Tuning a nanobody against a DUF2141 protein

The target is a DUF2141 domain-containing protein from Putridiphycobacter roseus. The site combines a stretch near the start of its sequence with a segment near the end, offering hydrophobic side chains, exposed backbone and an aspartate.

Target sequence: MSLSFGQLKGEIATDKRPLLQPFDFEIVGSKNAILVFNITVNEKGDVVTCELDKMATTGYSTPNMVKGKNKIKAELKFVADTMYPQFHRGTVTITVQKAD

Starting nanobody, 126 residues: QVQLQESGGGLVQAGGSLTLSCAVSGLTLSDYVLGWFRQAPGKEREFVAAILWASGRPYYTDSVKGRFTISRDNAKNTVFLQMNSLKPEDTAVYYCAALPKGVGRTITDPADYDYWGQGTQVTVSS

Predicted structure:
Amino acid sequence: MSLSFGQLKGEIATDKRPLLQPFDFEIVGSKNAILVFNITVNEKGDVVTCELDKMATTGYSTPNMVKGKNKIKAELKFVADTMYPQFHRGTVTITVQKAD
Amino acid sequence: QVQLQESGGGLVQAGGSLTLSCAVSGLTLSDYVLGWFRQAPGKEREFVAAILWASGRPYYTDSVKGRFTISRDNAKNTVFLQMNSLKPEDTAVYYCAALPKGVGRTITDPADYDYWGQGTQVTVSS
Repeated sequence: MSLSFGQLKGEIATDKRPLLQPFDFEIVGSKNAILVFNITVNEKGDVVTCELDKMATTGYSTPNMVKGKNKIKAELKFVADTMYPQFHRGTVTITVQKAD
Repeated sequence: QVQLQESGGGLVQAGGSLTLSCAVSGLTLSDYVLGWFRQAPGKEREFVAAILWASGRPYYTDSVKGRFTISRDNAKNTVFLQMNSLKPEDTAVYYCAALPKGVGRTITDPADYDYWGQGTQVTVSS
């Protein structure tokens, strides 16, 4: 049942760090977009930095970027364990679907 | 062949204690999270507690914090749930489950657990 998981990459994925709670990597927005954010996660599992990767992002708009960034900071939580680095790095891909 | 086998359920008075055990065979447990879930009649299976096997780090749902303790015995490949100060609301079938560590896996989501025991009934009378 293990799924390939392209929405999370980097050290977090290499170290197979699980999520603490469900997270929806899709949001509804003003236009279709693929937003890629560089993140750092602390030992407690909280996202402490979150910056857009403009080179990897397509369909950028400021409202979509703000919505994605705020969702990540508020809702994306990982399992806490001292086995993980204090500055655990990765990328998060958010898919924005234009409202019908 | 993977097997998870729960034991230790039963009938207990409110305020009492029980210890559940789950013996696991067929897995390299250091790659797994071991969890306890429970299901009351007419309700969905809900997360109770989990332990990261390698580190021993536990997690609990809010309603059991301070009352339940999850632990493991590496030599016996066994996870335990010590349940104290039991309430009638704790009445349920309790399931042991195993989740292979992986990115995108959520430890509180029963859909992400690959292996399940048959369950053991815990009944707390008032």

Residues are numbered sequentially along each chain, not by an antibody scheme. All structures and binding outcomes here are computed rather than measured.

At the start, the nanobody's CDR3 lies along target P18 to P22, with binder R105 and I107 forming backbone hydrogen bonds to target L19. CDR2 covers target V79 to D81. Each variant adds swaps to the best design so far, the template, and is compared with it.

Is K101L/V103P predicted to strengthen or weaken the complex?

Result: It strengthens it and becomes the template. In CDR3, K101 only grazes target K16 and M83, whereas leucine rests against K16 and P18. Proline at 103 keeps target A13 and trades L8 for F5 and K16. Better packing and one less positive charge near a lysine may both help, but neither swap is tested alone.

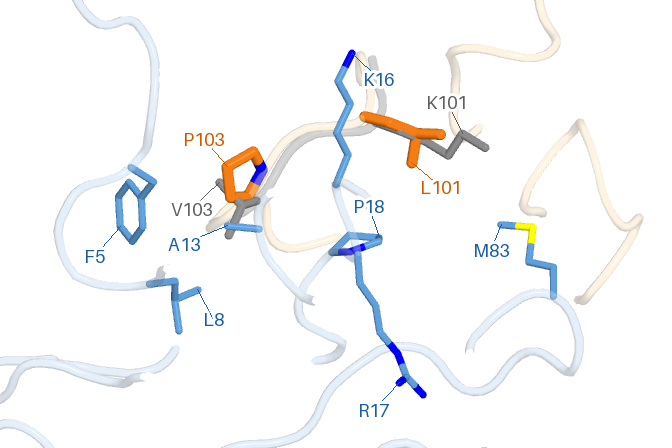
K101L and V103P near target F5, A13, K16 and P18, with old side chains gray, new ones orange and target residues blue. These views use one predicted model apiece and draw its polar contacts as dashes; only those that persist from model to model count as bonds in the text.

Is L52G/S55N modelled as affinity-enhancing, affinity-reducing or neutral?

Result: Strongly affinity-reducing. In the template's CDR2, L52 lies against target V79 and D81, and S55 hydrogen-bonds to D81. The variant cannot be placed reliably on the target, so its contacts are unknown. Losing the leucine's hydrophobic surface is one plausible cause.

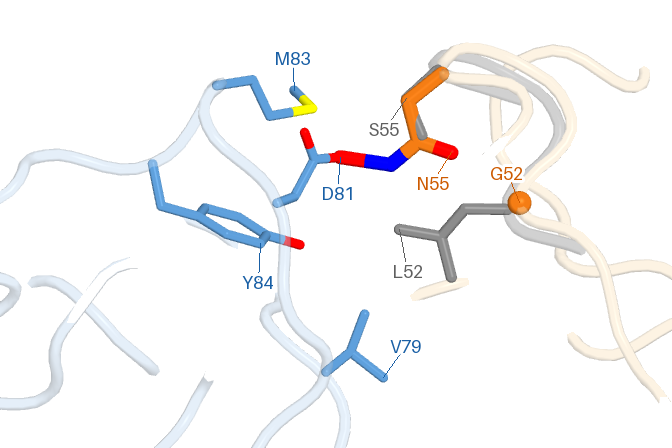
L52G and S55N with target V79, D81, M83 and Y84.

Is Y59N/I107V predicted to improve on the template?

Result: No, it is roughly equal, and the template stays. In CDR2, Y59 contacts target L20 and V79 and hydrogen-bonds to the A80 backbone; asparagine merely brushes the first two. Valine at 107 loses target L20 but keeps P18, V79 and the L19 bond. The tyrosine seems more dispensable than its contacts suggest.

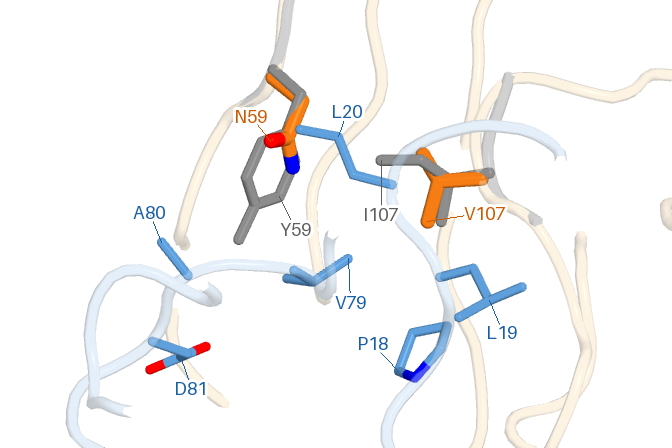
Y59N and I107V with target P18, L19, L20, V79 and A80.

Does Y59L/G102Y enhance predicted binding?

Result: No, it greatly reduces it. Leucine at 59 holds only target L20. In CDR3, tyrosine at 102 just skims target K16, which glycine already does. Binder L52 also loses target D81, and binder P103 loses K16, hinting that the swaps unsettle both loops.

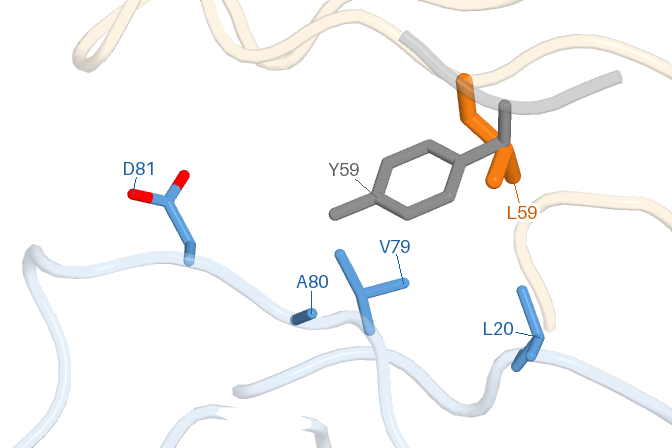
Y59L with target L20, V79, A80 and D81.

Does T106I/T108H strengthen or weaken the modelled complex?

Result: It weakens it greatly. Isoleucine at 106 meets target L19, Q21 and P22, as threonine does. Histidine at 108 retains the hydrogen bond to the target L20 backbone and adds packing there, while binder G102 gains a backbone bond to target K16. These contacts do not explain the drop.

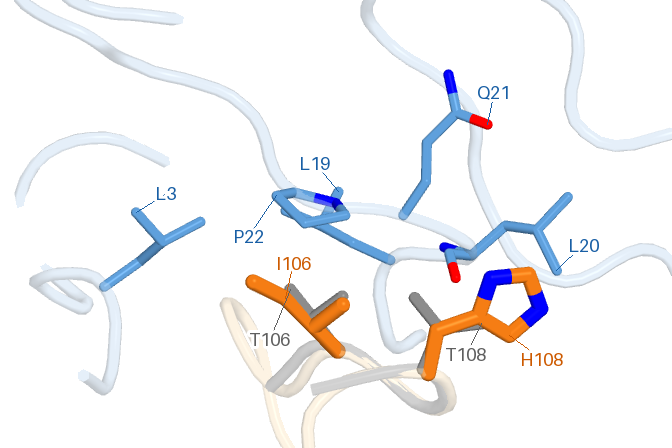
T106I and T108H with target L19, L20, Q21 and P22.

How does P103S/R105L classify for predicted affinity?

Result: Affinity-reducing. Serine at 103 keeps target A13 but gives up F5 and K16. Position 105 still bonds to target L19 through its backbone. The missing proline ring is a plausible cost, though losing the arginine may matter too.

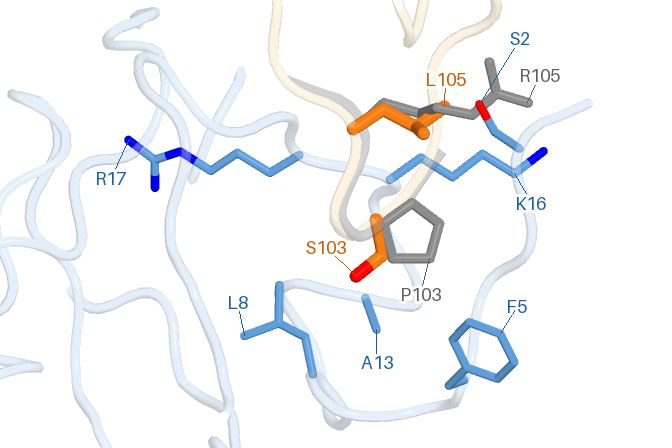
P103S and R105L with target F5, L8, A13 and K16.

Should we expect Y59M/G104W to improve on the template?

Result: No, it is a large step backward. Methionine at 59 retains only target V79. G104 lightly touches target F5, L8 and L19, while tryptophan reaches G6, Q7, L8 and F25. Extra contact need not mean a better fit: CDR3 may depend on glycine's small size or backbone freedom.

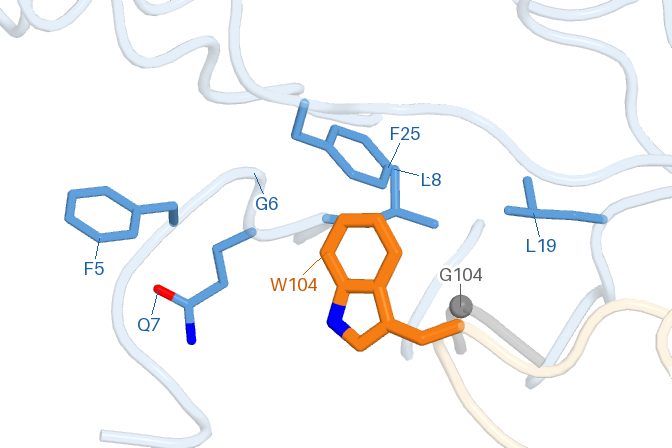
G104W with target G6, Q7, L8 and F25.

Does R57S/T106V enhance computed binding?

Result: Yes, and it becomes the template. In CDR2, R57 leans on target A80 and D81, whereas serine hydrogen-bonds to D81. Valine at 106 keeps target L19, Q21 and P22, replacing threonine's hydroxyl with a methyl. A short donor suits aspartate and a nonpolar group suits leucine and proline, so either swap could be responsible.

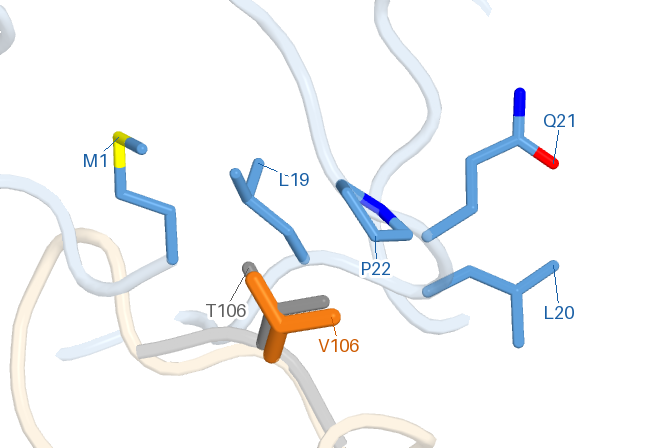
T106V with target L19, L20, Q21 and P22.

Is S55T/G104Y expected to strengthen or weaken the complex?

Result: It weakens it sharply. Threonine at 55 preserves the bond to target D81 and adds packing against D81 and M83. Tyrosine at 104 replaces glycine's faint contacts with hydrogen bonds to the target backbone from G6 to L8, and presses against Q7, L8 and F25. Again, a ring at 104 accompanies more contact and a poorer outcome, possibly through loop strain.

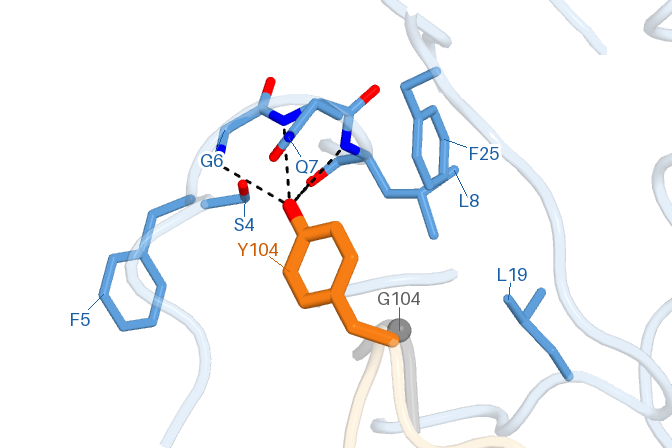
G104Y with target G6, Q7, L8 and F25.

Is L34M/Y59H/D112N predicted to be affinity-enhancing, affinity-reducing or neutral?

Result: Affinity-enhancing, and all three swaps enter the template. Neither 34 in CDR1 nor 112 in CDR3 has a lasting target contact, before or after. Histidine at 59 gives up tyrosine's hold on target V79 and A80 and only grazes L20. Meanwhile, binder S55, S57 and L101 gain packing against target M83, D81 and K16, respectively. The loops may settle better, but no single swap can be credited.

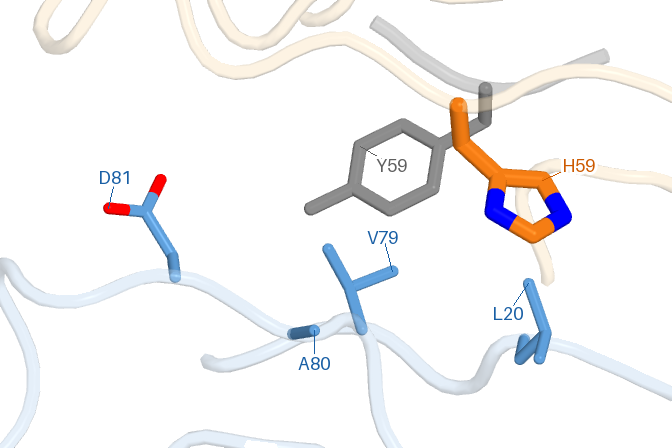
Y59H with target L20, V79, A80 and D81.

Is L101M/G104A a predicted improvement on the template?

Result: No, a step backward. Methionine meets target K16 and P18 just as leucine does, and alanine, like glycine, hardly reaches the target. The contacts offer little explanation, though the outcome fits a preference for glycine at 104.

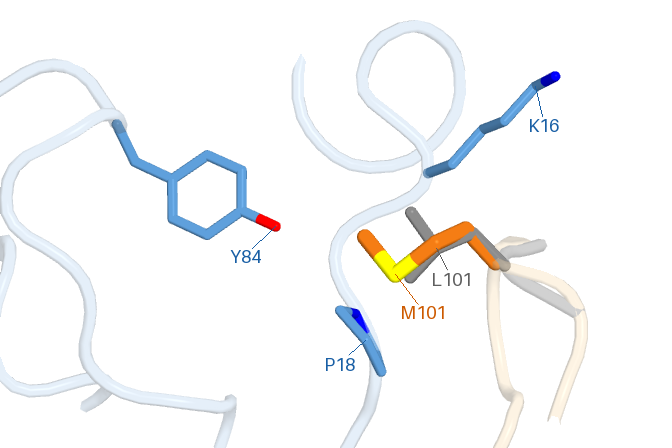
L101M with target K16, P18 and Y84.

Does S57G/R105E/I107F enhance modelled binding?

Result: No, it reduces it sharply. Glycine at 57 loses serine's bond to the target A80 backbone and most of its contact with D81. Phenylalanine at 107 keeps target L20 and V79 but loses P18. Both backbone bonds to target L19 survive, although the charge at binder 105 is reversed. Any of the three swaps could contribute.

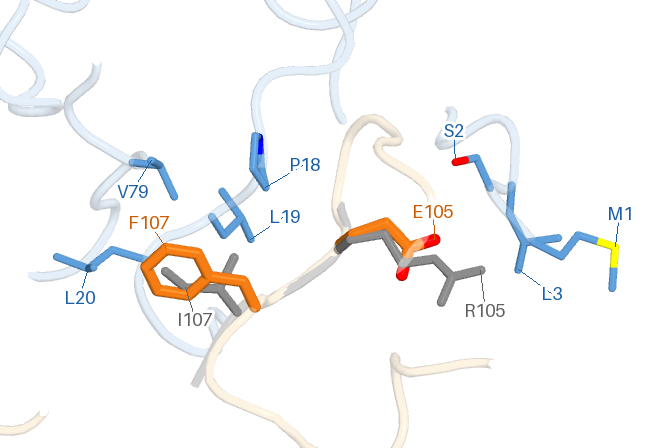
R105E and I107F with target P18, L19, L20 and V79.

Does S57V/G102R strengthen or weaken the predicted complex?

Result: It weakens it. Valine at 57 still touches target D81, but lacks a hydroxyl and loses the A80 bond. Arginine at 102 adds no firm contact and brings positive charge near target K16, which may be unfavorable. Binder S55 also slips off target M83.

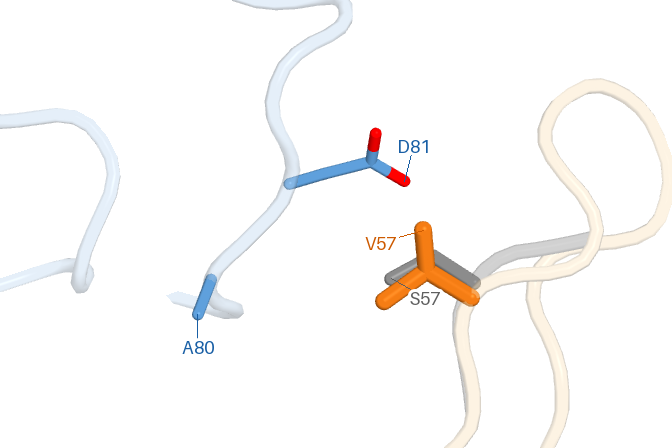
S57V with target A80 and D81.

How does S55D/I107L classify for computed affinity?

Result: Affinity-reducing. Aspartate at 55 replaces a hydrogen bond to target D81 with a nearby like charge, which probably repels it. Leucine at 107 keeps target L19, L20 and V79 but loses P18. Binder L52 and S57 also lose their packing against target D81.

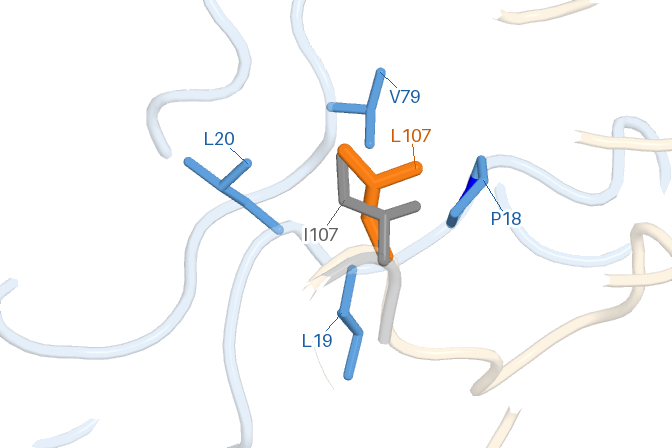
I107L with target P18, L19, L20 and V79.

Is G102K/G104N expected to improve on the template?

Result: No, it falls far behind. Lysine at 102, like glycine, only skims target K16, while asparagine at 104 firms up contact with target L8. Binder S55 loses target M83 and binder P103 loses target A13, suggesting that filling the glycine positions disturbs the wider fit.

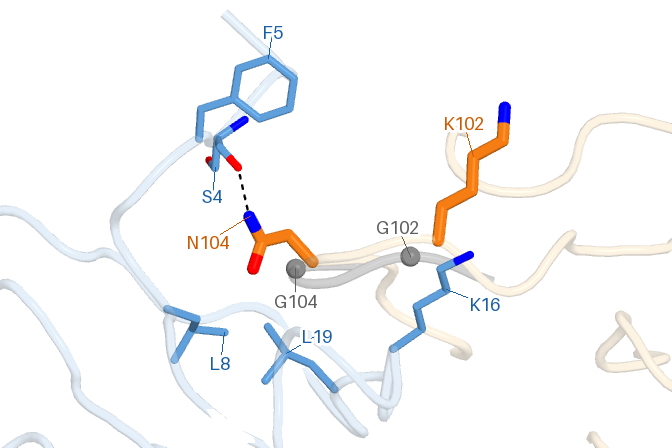
G102K and G104N with target F5, L8, K16 and L19.

Does L52I/S57T/R105L enhance predicted binding?

Result: No, it reduces it. Isoleucine at 52 keeps target V79 but exchanges D81 and Y84 for M83. Threonine at 57 bonds to target D81 instead of the A80 backbone, and 105 keeps its bond to target L19. Branching close to the backbone may fit CDR2 less well, but this is also another setback involving R105.

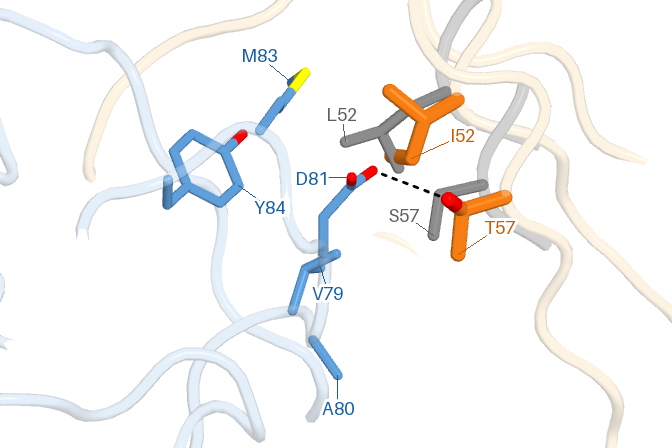
L52I and S57T with target V79, A80, D81, M83 and Y84.

The best design carries L34M/R57S/Y59H/K101L/V103P/T106V/D112N. It is predicted to bind far better than the starting nanobody, and its interface is modelled with confidence.

Final sequence: QVQLQESGGGLVQAGGSLTLSCAVSGLTLSDYVMGWFRQAPGKEREFVAAILWASGSPHYTDSVKGRFTISRDNAKNTVFLQMNSLKPEDTAVYYCAALPLGPGRVITDPANYDYWGQGTQVTVSS

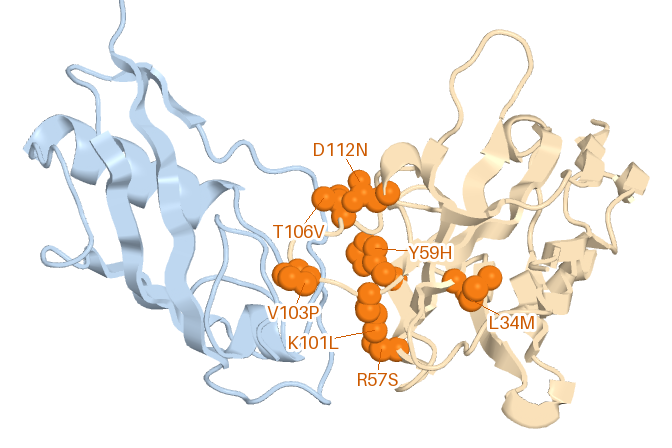
The final complex, with the target pale blue, the binder pale orange and side chains that differ from the start as orange spheres.

Because the swaps come in groups, preferences at single positions are inferences. The predictions favor a CDR3 that hydrogen-bonds to the target backbone, through R105 and I107 to target L19 and through T108 to target L20. Around those bonds they favor modest nonpolar side chains: L101 against target K16 and P18, P103 against target F5, A13 and K16, V106 against target L19, Q21 and P22, and isoleucine or perhaps valine at 107, spanning target P18 and V79. In CDR2 they favor L52 against target V79 and Y84, with small serines at 55 and 57 around target D81. Binder position 59 needs little direct contact.

The predictions argue against negative charge beside target D81, against stripping the side chain from binder 52 or 57, and against enlarging 106 and 108 together. Every variant that replaces binder G102, G104 or R105 fares worse, even when it touches more of the target.